# A nanobody interface with ArsR

A cysteine on a target helix sits where two nanobody loops meet the regulatory protein ArsR from the Bacillus cereus group. The site around it mixes nonpolar, polar and charged side chains. Every structure and effect on binding here is a computational prediction, not an experimental measurement.

Target sequence: MKNLEKYRGFADKLEDFADKLKIMAHPDRLRILNLLMEGDSKNGKQIYKELNMAQSTLSQHLTKLRMHQLIYGRRKGVEIYYDINDSLVCKVIGILSEDSSKKKAV

Starting nanobody: QVQLQESGGGLVQPGGSLRLSCAASGFTSSTLKMSWVRQAPGEGREWVSSIYLGSDYIFYAKSVKGRFTIARDNVKNTLYLLMDSLKSDDTAVYYCAKLDVPGGIPSESWGQGTQVTVSS

Here is the predicted structure of the unmutated complex.
Amino acid sequence: MKNLEKYRGFADKLEDFADKLKIMAHPDRLRILNLLMEGDSKNGKQIYKELNMAQSTLSQHLTKLRMHQLIYGRRKGVEIYYDINDSLVCKVIGILSEDSSKKKAV
Amino acid sequence: QVQLQESGGGLVQPGGSLRLSCAASGFTSSTLKMSWVRQAPGEGREWVSSIYLGSDYIFYAKSVKGRFTIARDNVKNTLYLLMDSLKSDDTAVYYCAKLDVPGGIPSESWGQGTQVTVSS
């Protein structure tokens, strides 16, 4: 039982990690996250136009991503602008975007 | 105590080069990304480049890709923007921005900005 306290902390982190991966495990949600990572924050109109995604479908995905704190929304006037809110997202999407991110920082 | 401090701006001729620096105090494990954003007179802010600290992935706006390079020094907690082939359209105040997500709560920090002027 050496390091049980350390193991317990790691097990809790793995559970949170797994929950976030479950939320990301959808092609449309991965497309949204990739779009947000490769630029500035975007409002819903910009996202659905760039991804050619129906507004109702986008709204459902944004709600799920926001409820799990993978993205956040910030009001700018009448629009809500979305951006990444989680470091795991950055790591996962970065790996998936390696061909567009081959100019990795040195 | 200033959290972000930009420097390195100035007056340069078209085709010239500058290196901007952003000294960050209080880097934390919750820092998600750092960015350069610019604002020309009478215009809104325009995103220039971001670096994601957890992955070191880098992205550029189309208007600067191939001419600007973002970099960071983890020992000095300093973000850089190396600007080459400068054009008059690059004239702006350049801001350094930091996004922290402590406990999943986003917190944005901005510097005071540094003026870059490209003119003959």

Numbering is sequential along each chain, not by an antibody scheme. At the start, the nanobody's CDR1 loop lies against target Asp83, Ile84, Asn85, Ser87 and Cys90. CDR2 covers the area around target Met37, Cys90 and Gly94, while CDR3 reaches target Tyr72, Arg74 and Asn85. Each candidate mutates the running best, initially the starting nanobody, and is compared with it.

## CDR2 and the surface around target Met37

The first candidate changes phenylalanine 59 to valine in CDR2 and proline 106 to valine in CDR3, and the calculation strongly disfavors it. In the running best, Phe59 rests on target Met37 and Glu38, and Pro106 on target Tyr72. The mutant cannot be placed reliably. Valine may be too short to replace the phenyl ring, but either mutation could be responsible.

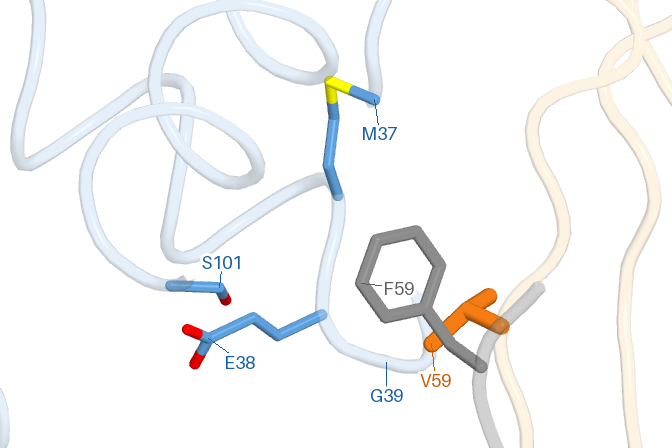
Phenylalanine 59 to valine, with the old side chain in gray, the new one in orange, and target Met37, Glu38, Gly39 and Ser101 in blue. Each close-up shows one of several predicted models, with close polar atoms joined by dashes; the text counts only contacts that most of the models share.

Mutating tyrosine 57 to histidine and phenylalanine 59 to lysine, both in CDR2, is neither favored nor disfavored and is not kept. The pose shifts, and position 57 leaves target Gly94 and Glu98 for Met37 and Cys90, hydrogen bonding to the Met37 backbone. Lys59 still lies along target Met37 and Glu38, and adds hydrogen bonds to the Leu36 and Gly39 backbones and a salt bridge to Asp83. These polar gains may only offset losses elsewhere, including the hydrogen bond from nanobody Tyr52 to target Met37.

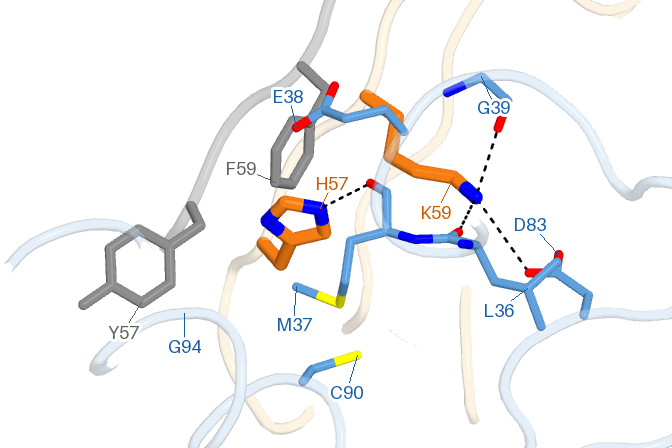
Tyrosine 57 to histidine and phenylalanine 59 to lysine, near target Met37, Asp83 and Cys90.

A single CDR2 mutation, tyrosine 52 to methionine, is strongly disfavored. Tyr52 fits against target Met37 and Cys90 and hydrogen bonds to the Met37 backbone. With methionine, no dependable complex emerges. A flexible, nonpolar chain apparently cannot stand in for a rigid ring carrying a hydrogen bond donor.

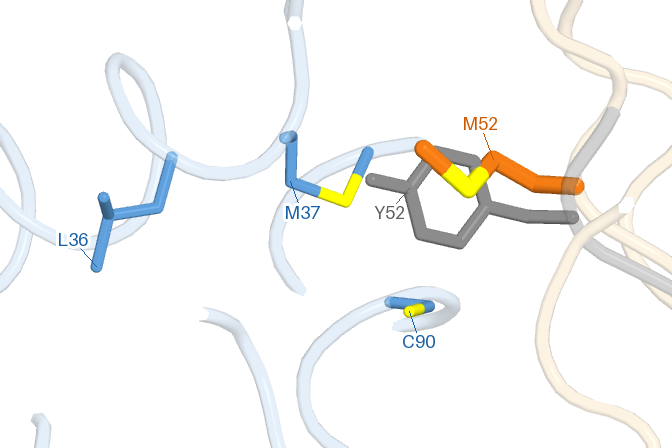
Tyrosine 52 to methionine, beside target Leu36, Met37 and Cys90.

With tyrosine 57 to valine in CDR2 and leucine 99 to isoleucine in CDR3, the result is about the same, so the starting design stays. Val57 keeps target Gly94 but loses Glu98, and Ile99 gives up target Tyr72. In the shifted pose, nanobody Ile105 meets that tyrosine instead, and the Pro106 backbone hydrogen bonds to target Arg74, which may compensate.

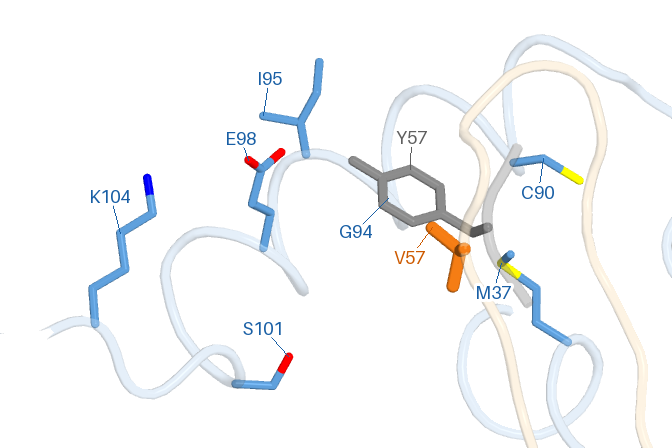
Tyrosine 57 to valine, with target residues including Gly94 and Glu98.

Serine 55 to glutamine in CDR2 is favored by the calculation, and this candidate becomes the running best. Serine only grazes target Cys90 and Lys91, and the longer glutamine only grazes Lys91. Such marginal contacts do not explain the gain.

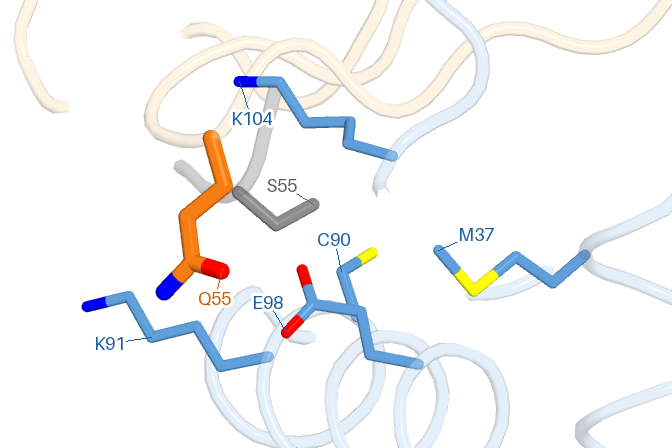
Serine 55 to glutamine, with target residues including Cys90 and Lys91.

## The loops around target Asp83 and the interface rim

Methionine 34 to glutamate in CDR1, together with isoleucine 105 to lysine in CDR3, is favored, and both are carried forward. Neither position has a stable target contact before or after. The pose does move: nanobody Leu32 gains target Asp86 and Leu53 gains target Ser87, while Tyr57 loses target Met37 and framework Arg45 approaches the like-charged target Lys76. The benefit is presumably indirect and cannot be assigned to either mutation.

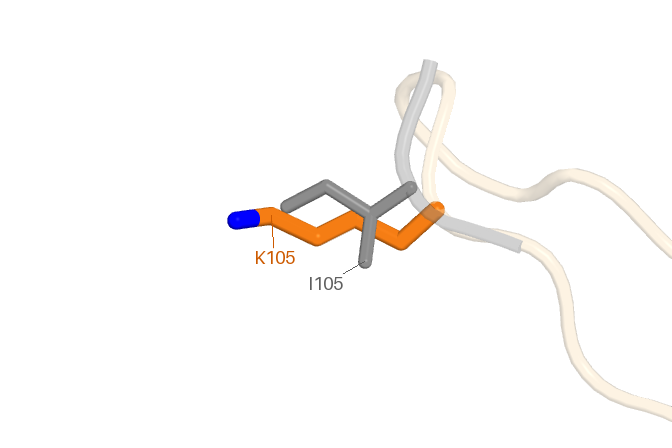
Isoleucine 105 to lysine, with no target residue near enough to be drawn.

Changing lysine 33 to arginine in CDR1 and glutamate 108 to alanine in CDR3 makes little difference to the calculation, and the running best stands. Arginine preserves lysine's salt bridge to target Asp83. Alanine gives up a hydrogen bond to target Tyr72 and a salt bridge to Arg74, but also removes a negative charge near Asp83. Glutamate's attractions and repulsion may roughly cancel.

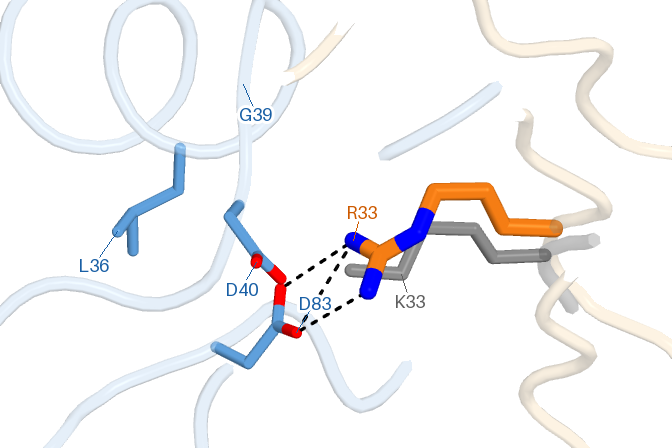
Lysine 33 to arginine, near target Leu36, Gly39, Asp40 and Asp83.

The next candidate combines lysine 33 to arginine, tyrosine 52 to tryptophan, isoleucine 58 to threonine and lysine 105 to isoleucine, and is disfavored. Arg33 keeps the bridge to target Asp83. Trp52, another ring with a donor, retains tyrosine's contacts and adds target Ile84, while Thr58 and Ile105 merely brush the target. As the pose shifts, nanobody Leu99 moves from target Tyr72 to Asp83, and Glu108 loses its bridge to target Arg74. The larger ring could cause this shift, but its effect is not isolated.

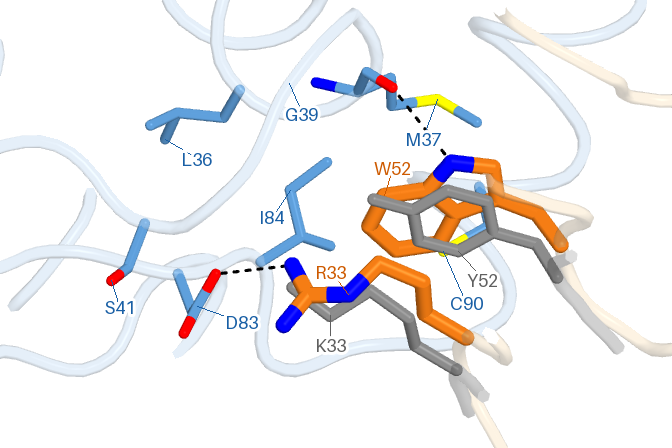
Tyrosine 52 to tryptophan and lysine 33 to arginine, near target Met37, Asp83, Ile84 and Cys90.

When serine 30 to glutamate in CDR1 is paired with phenylalanine 59 to asparagine, the calculation disfavors the candidate. Position 30 has no lasting target contact in either form. Asn59 holds target Glu38 but loses Met37, and nanobody Tyr52 switches its hydrogen bond from the backbone of target Met37 to that of Leu36. A short amide is plausibly a poorer cover for methionine than a phenyl ring, although the added negative charge may also matter.

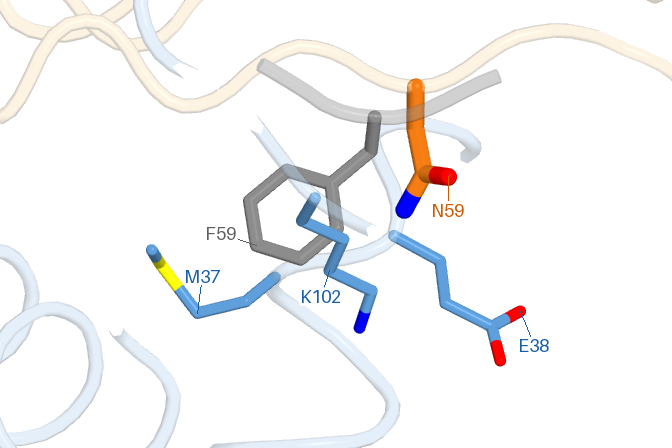
Phenylalanine 59 to asparagine, beside target Met37, Glu38 and Lys102.

## CDR3 and target Asn85

Lysine 33 to arginine, glutamine 55 to glycine, proline 106 to histidine and serine 107 to phenylalanine are favored as a group, and all four enter the running best. In CDR3, His106 keeps proline's contact with target Tyr72, reaches Asp83 and hydrogen bonds to Asn85. Arg33 maintains its salt bridge, and positions 55 and 107 make no steady contact. Losses include the bridge from nanobody Glu108 to target Arg74. Histidine supplies the visible new contacts, but that does not establish it as the cause.

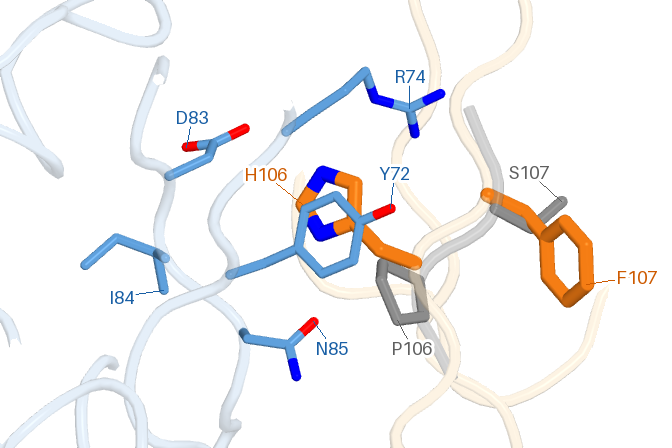
Proline 106 to histidine and serine 107 to phenylalanine, near target Tyr72, Asp83 and Asn85.

A candidate carrying serine 30 to aspartate, aspartate 56 to glycine, proline 102 to serine and lysine 105 to isoleucine is disfavored by the calculation. None of these residues holds the target firmly, though Gly56 skims target Lys103. Nanobody Val101 and Gly104 both let go of target Asn85, even as His106 settles against it, and Leu32 loses target Asp86. Removing the proline may loosen CDR3, but the other mutations could contribute.

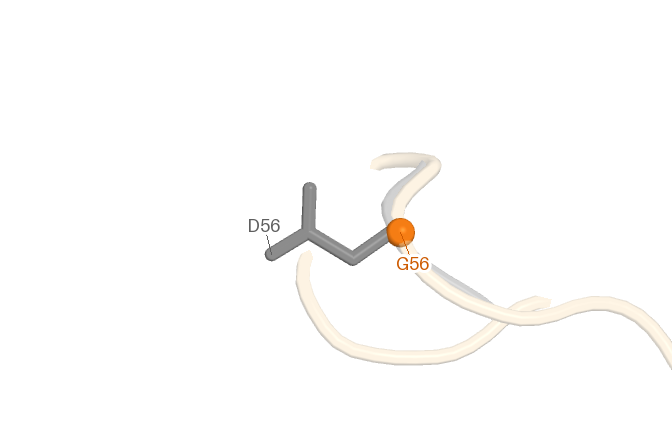
Aspartate 56 to glycine, with no target residue within drawing range.

Arginine 33 to histidine in CDR1 with valine 101 to glycine in CDR3 is heavily disfavored. The original residues supply the salt bridge to target Asp83 and a contact with Asn85, and the mutant's placement is uncertain. Histidine is shorter than arginine and mostly uncharged, while glycine has no side chain to pack, so both interactions are probably at risk.

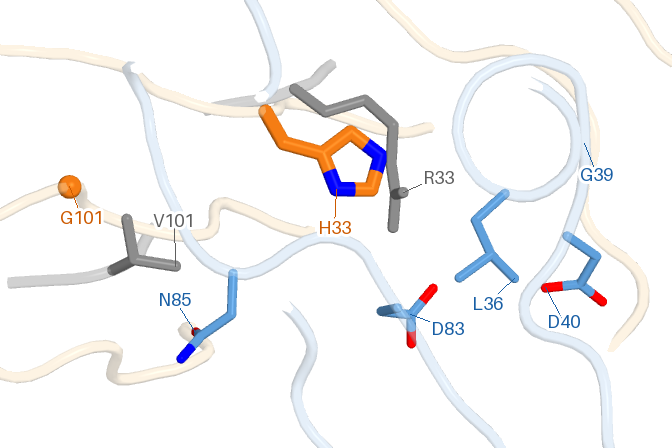
Arginine 33 to histidine and valine 101 to glycine, with target residues including Asp83 and Asn85.

Reverting histidine 106 to proline leaves the calculated result essentially level, and the running best keeps histidine. Proline still touches target Tyr72 but lacks the Asp83 contact and the hydrogen bond to Asn85. Those extra interactions therefore seem to add little overall, and histidine alone is unlikely to explain the earlier four-mutation gain.

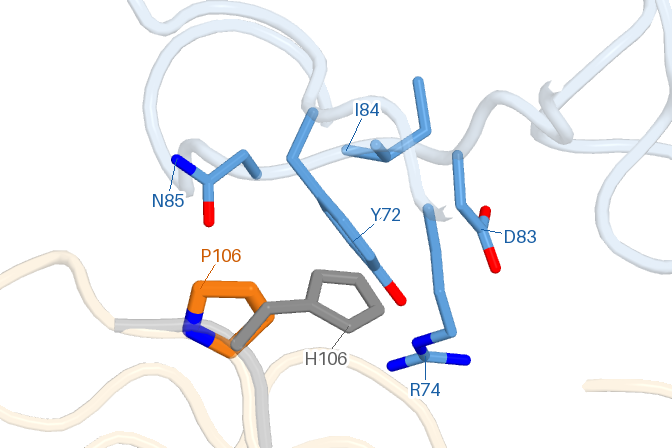
Histidine 106 to proline, near target Tyr72, Asp83 and Asn85.

## The target's Cys90 helix and its neighbors

Tyrosine 57 to arginine in CDR2, combined with glycine 104 to isoleucine in CDR3, is disfavored. In the running best, Tyr57 lies along target Cys90, Lys91 and Gly94. Arginine keeps Gly94, reaches target Met37 and hydrogen bonds to Asn34 and Ser97. Position 104 trades its backbone hydrogen bond to target Asn85 for contact with Gln69, and in the altered pose nanobody Leu53 leaves target Ser87, Cys90 and Lys91. The new hydrogen bonds appear not to repay these losses.

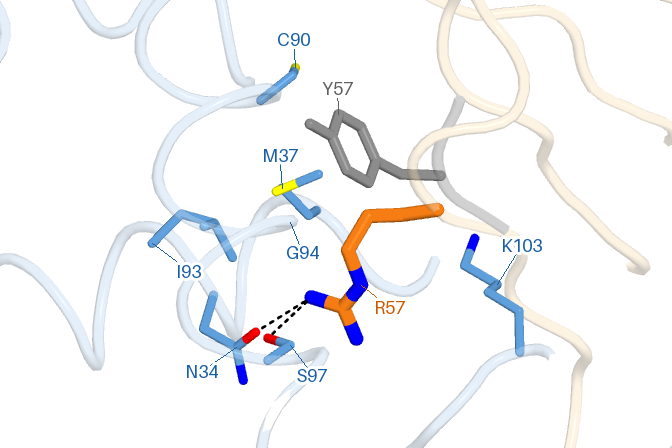
Tyrosine 57 to arginine, near target Asn34, Met37, Gly94 and Ser97.

Leucine 32 to arginine in CDR1 comes with glycine 104 to serine, and the calculation strongly disfavors the pair. Leu32 nestles among target Ile84, Asn85, Asp86, Ser87 and Cys90, whereas arginine makes only a hydrogen bond to the Asn85 backbone. Nanobody Ser104 and Val101 both lose target Asn85. The patch under position 32 probably suits a compact nonpolar group, and position 104 may need glycine's backbone freedom, but the two effects are not separated.

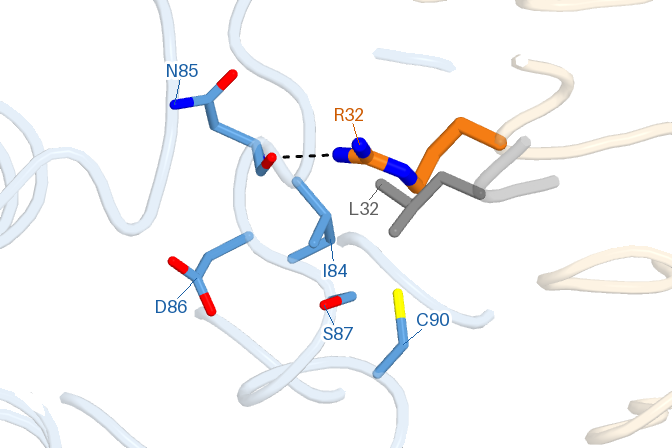
Leucine 32 to arginine, beside target Ile84, Asn85, Asp86, Ser87 and Cys90.

Mutating arginine 33 to leucine and phenylalanine 59 to leucine is disfavored by a wide margin. No trustworthy pose results, so any explanation rests on the old contacts. Leu33 cannot form a salt bridge with target Asp83, and Leu59 offers less surface than the ring that spans target Met37, Glu38 and Ser97.

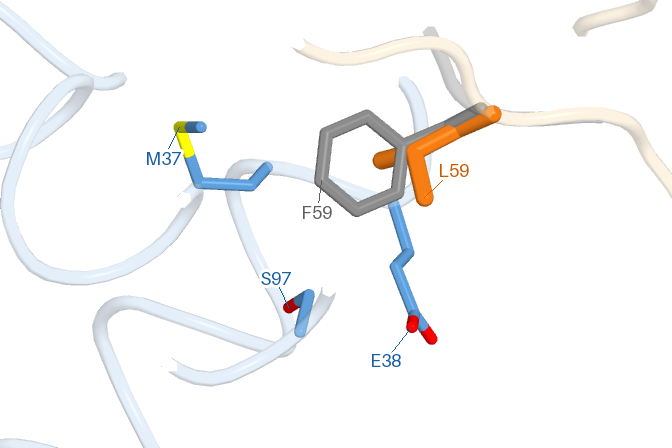
Phenylalanine 59 to leucine, laid onto the earlier design's pose, with target Met37, Glu38 and Ser97.

Together, arginine 33 to tyrosine, tyrosine 57 to leucine, phenylalanine 59 to isoleucine and glutamate 108 to arginine are strongly disfavored. This mutant also lacks a reliable placement. Replacing Glu108 could relieve repulsion from target Asp40 and Asp83, but any such benefit seems outweighed by removing the existing partner of Asp83 and two aromatic rings from CDR2.

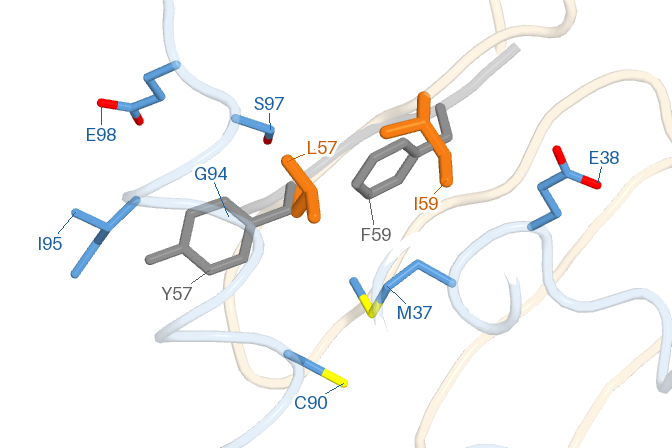
Tyrosine 57 to leucine and phenylalanine 59 to isoleucine, near target Met37, Glu38, Cys90 and Gly94.

## The whole interface

The best design overall is strongly favored over the start by the calculation, and its interface is predicted with confidence. Its net mutations are lysine 33 to arginine, methionine 34 to glutamate, serine 55 to glycine, isoleucine 105 to lysine, proline 106 to histidine and serine 107 to phenylalanine.

Final nanobody: QVQLQESGGGLVQPGGSLRLSCAASGFTSSTLRESWVRQAPGEGREWVSSIYLGGDYIFYAKSVKGRFTIARDNVKNTLYLLMDSLKSDDTAVYYCAKLDVPGGKHFESWGQGTQVTVSS

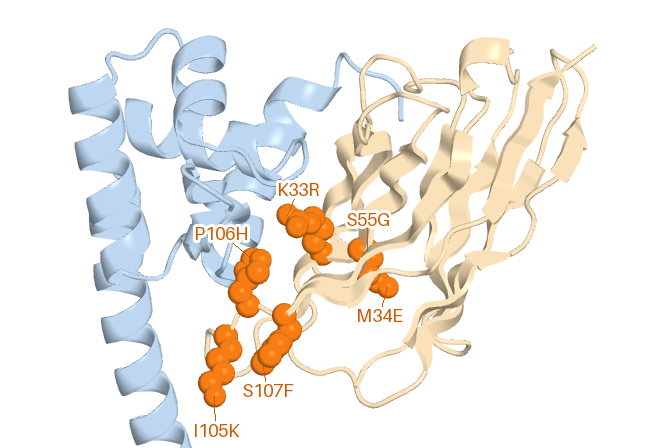
The final complex, with the target in pale blue, the nanobody in pale orange and side chains that differ from the start as orange spheres.

In CDR1, the predictions favor a nonpolar Leu32 against the target surface from Ile84 to Cys90, and lysine or arginine at position 33 facing target Asp83. Every candidate without that positive charge is strongly disfavored, though each carries other mutations too.

In CDR2, they favor an aromatic hydrogen bond donor at position 52, with tyrosine the best supported, and a side chain at position 59 long enough to cover target Met37. Phenylalanine serves there, and lysine is tolerated alongside His57. Leu53 and Tyr57 cover the target's Cys90 helix, with some latitude at position 57.

In CDR3, they favor keeping Val101 and the Gly104 backbone against target Asn85, while position 106 accepts histidine or proline against target Tyr72. Positions with little direct contact are also worth varying, since several favored mutations lie there.

The changes to avoid, on these predictions, are removing the ring at position 52 and, on the evidence of combined mutations, neutralizing position 33, placing arginine at 32, shortening the side chain at 59 or pulling CDR3 away from target Asn85.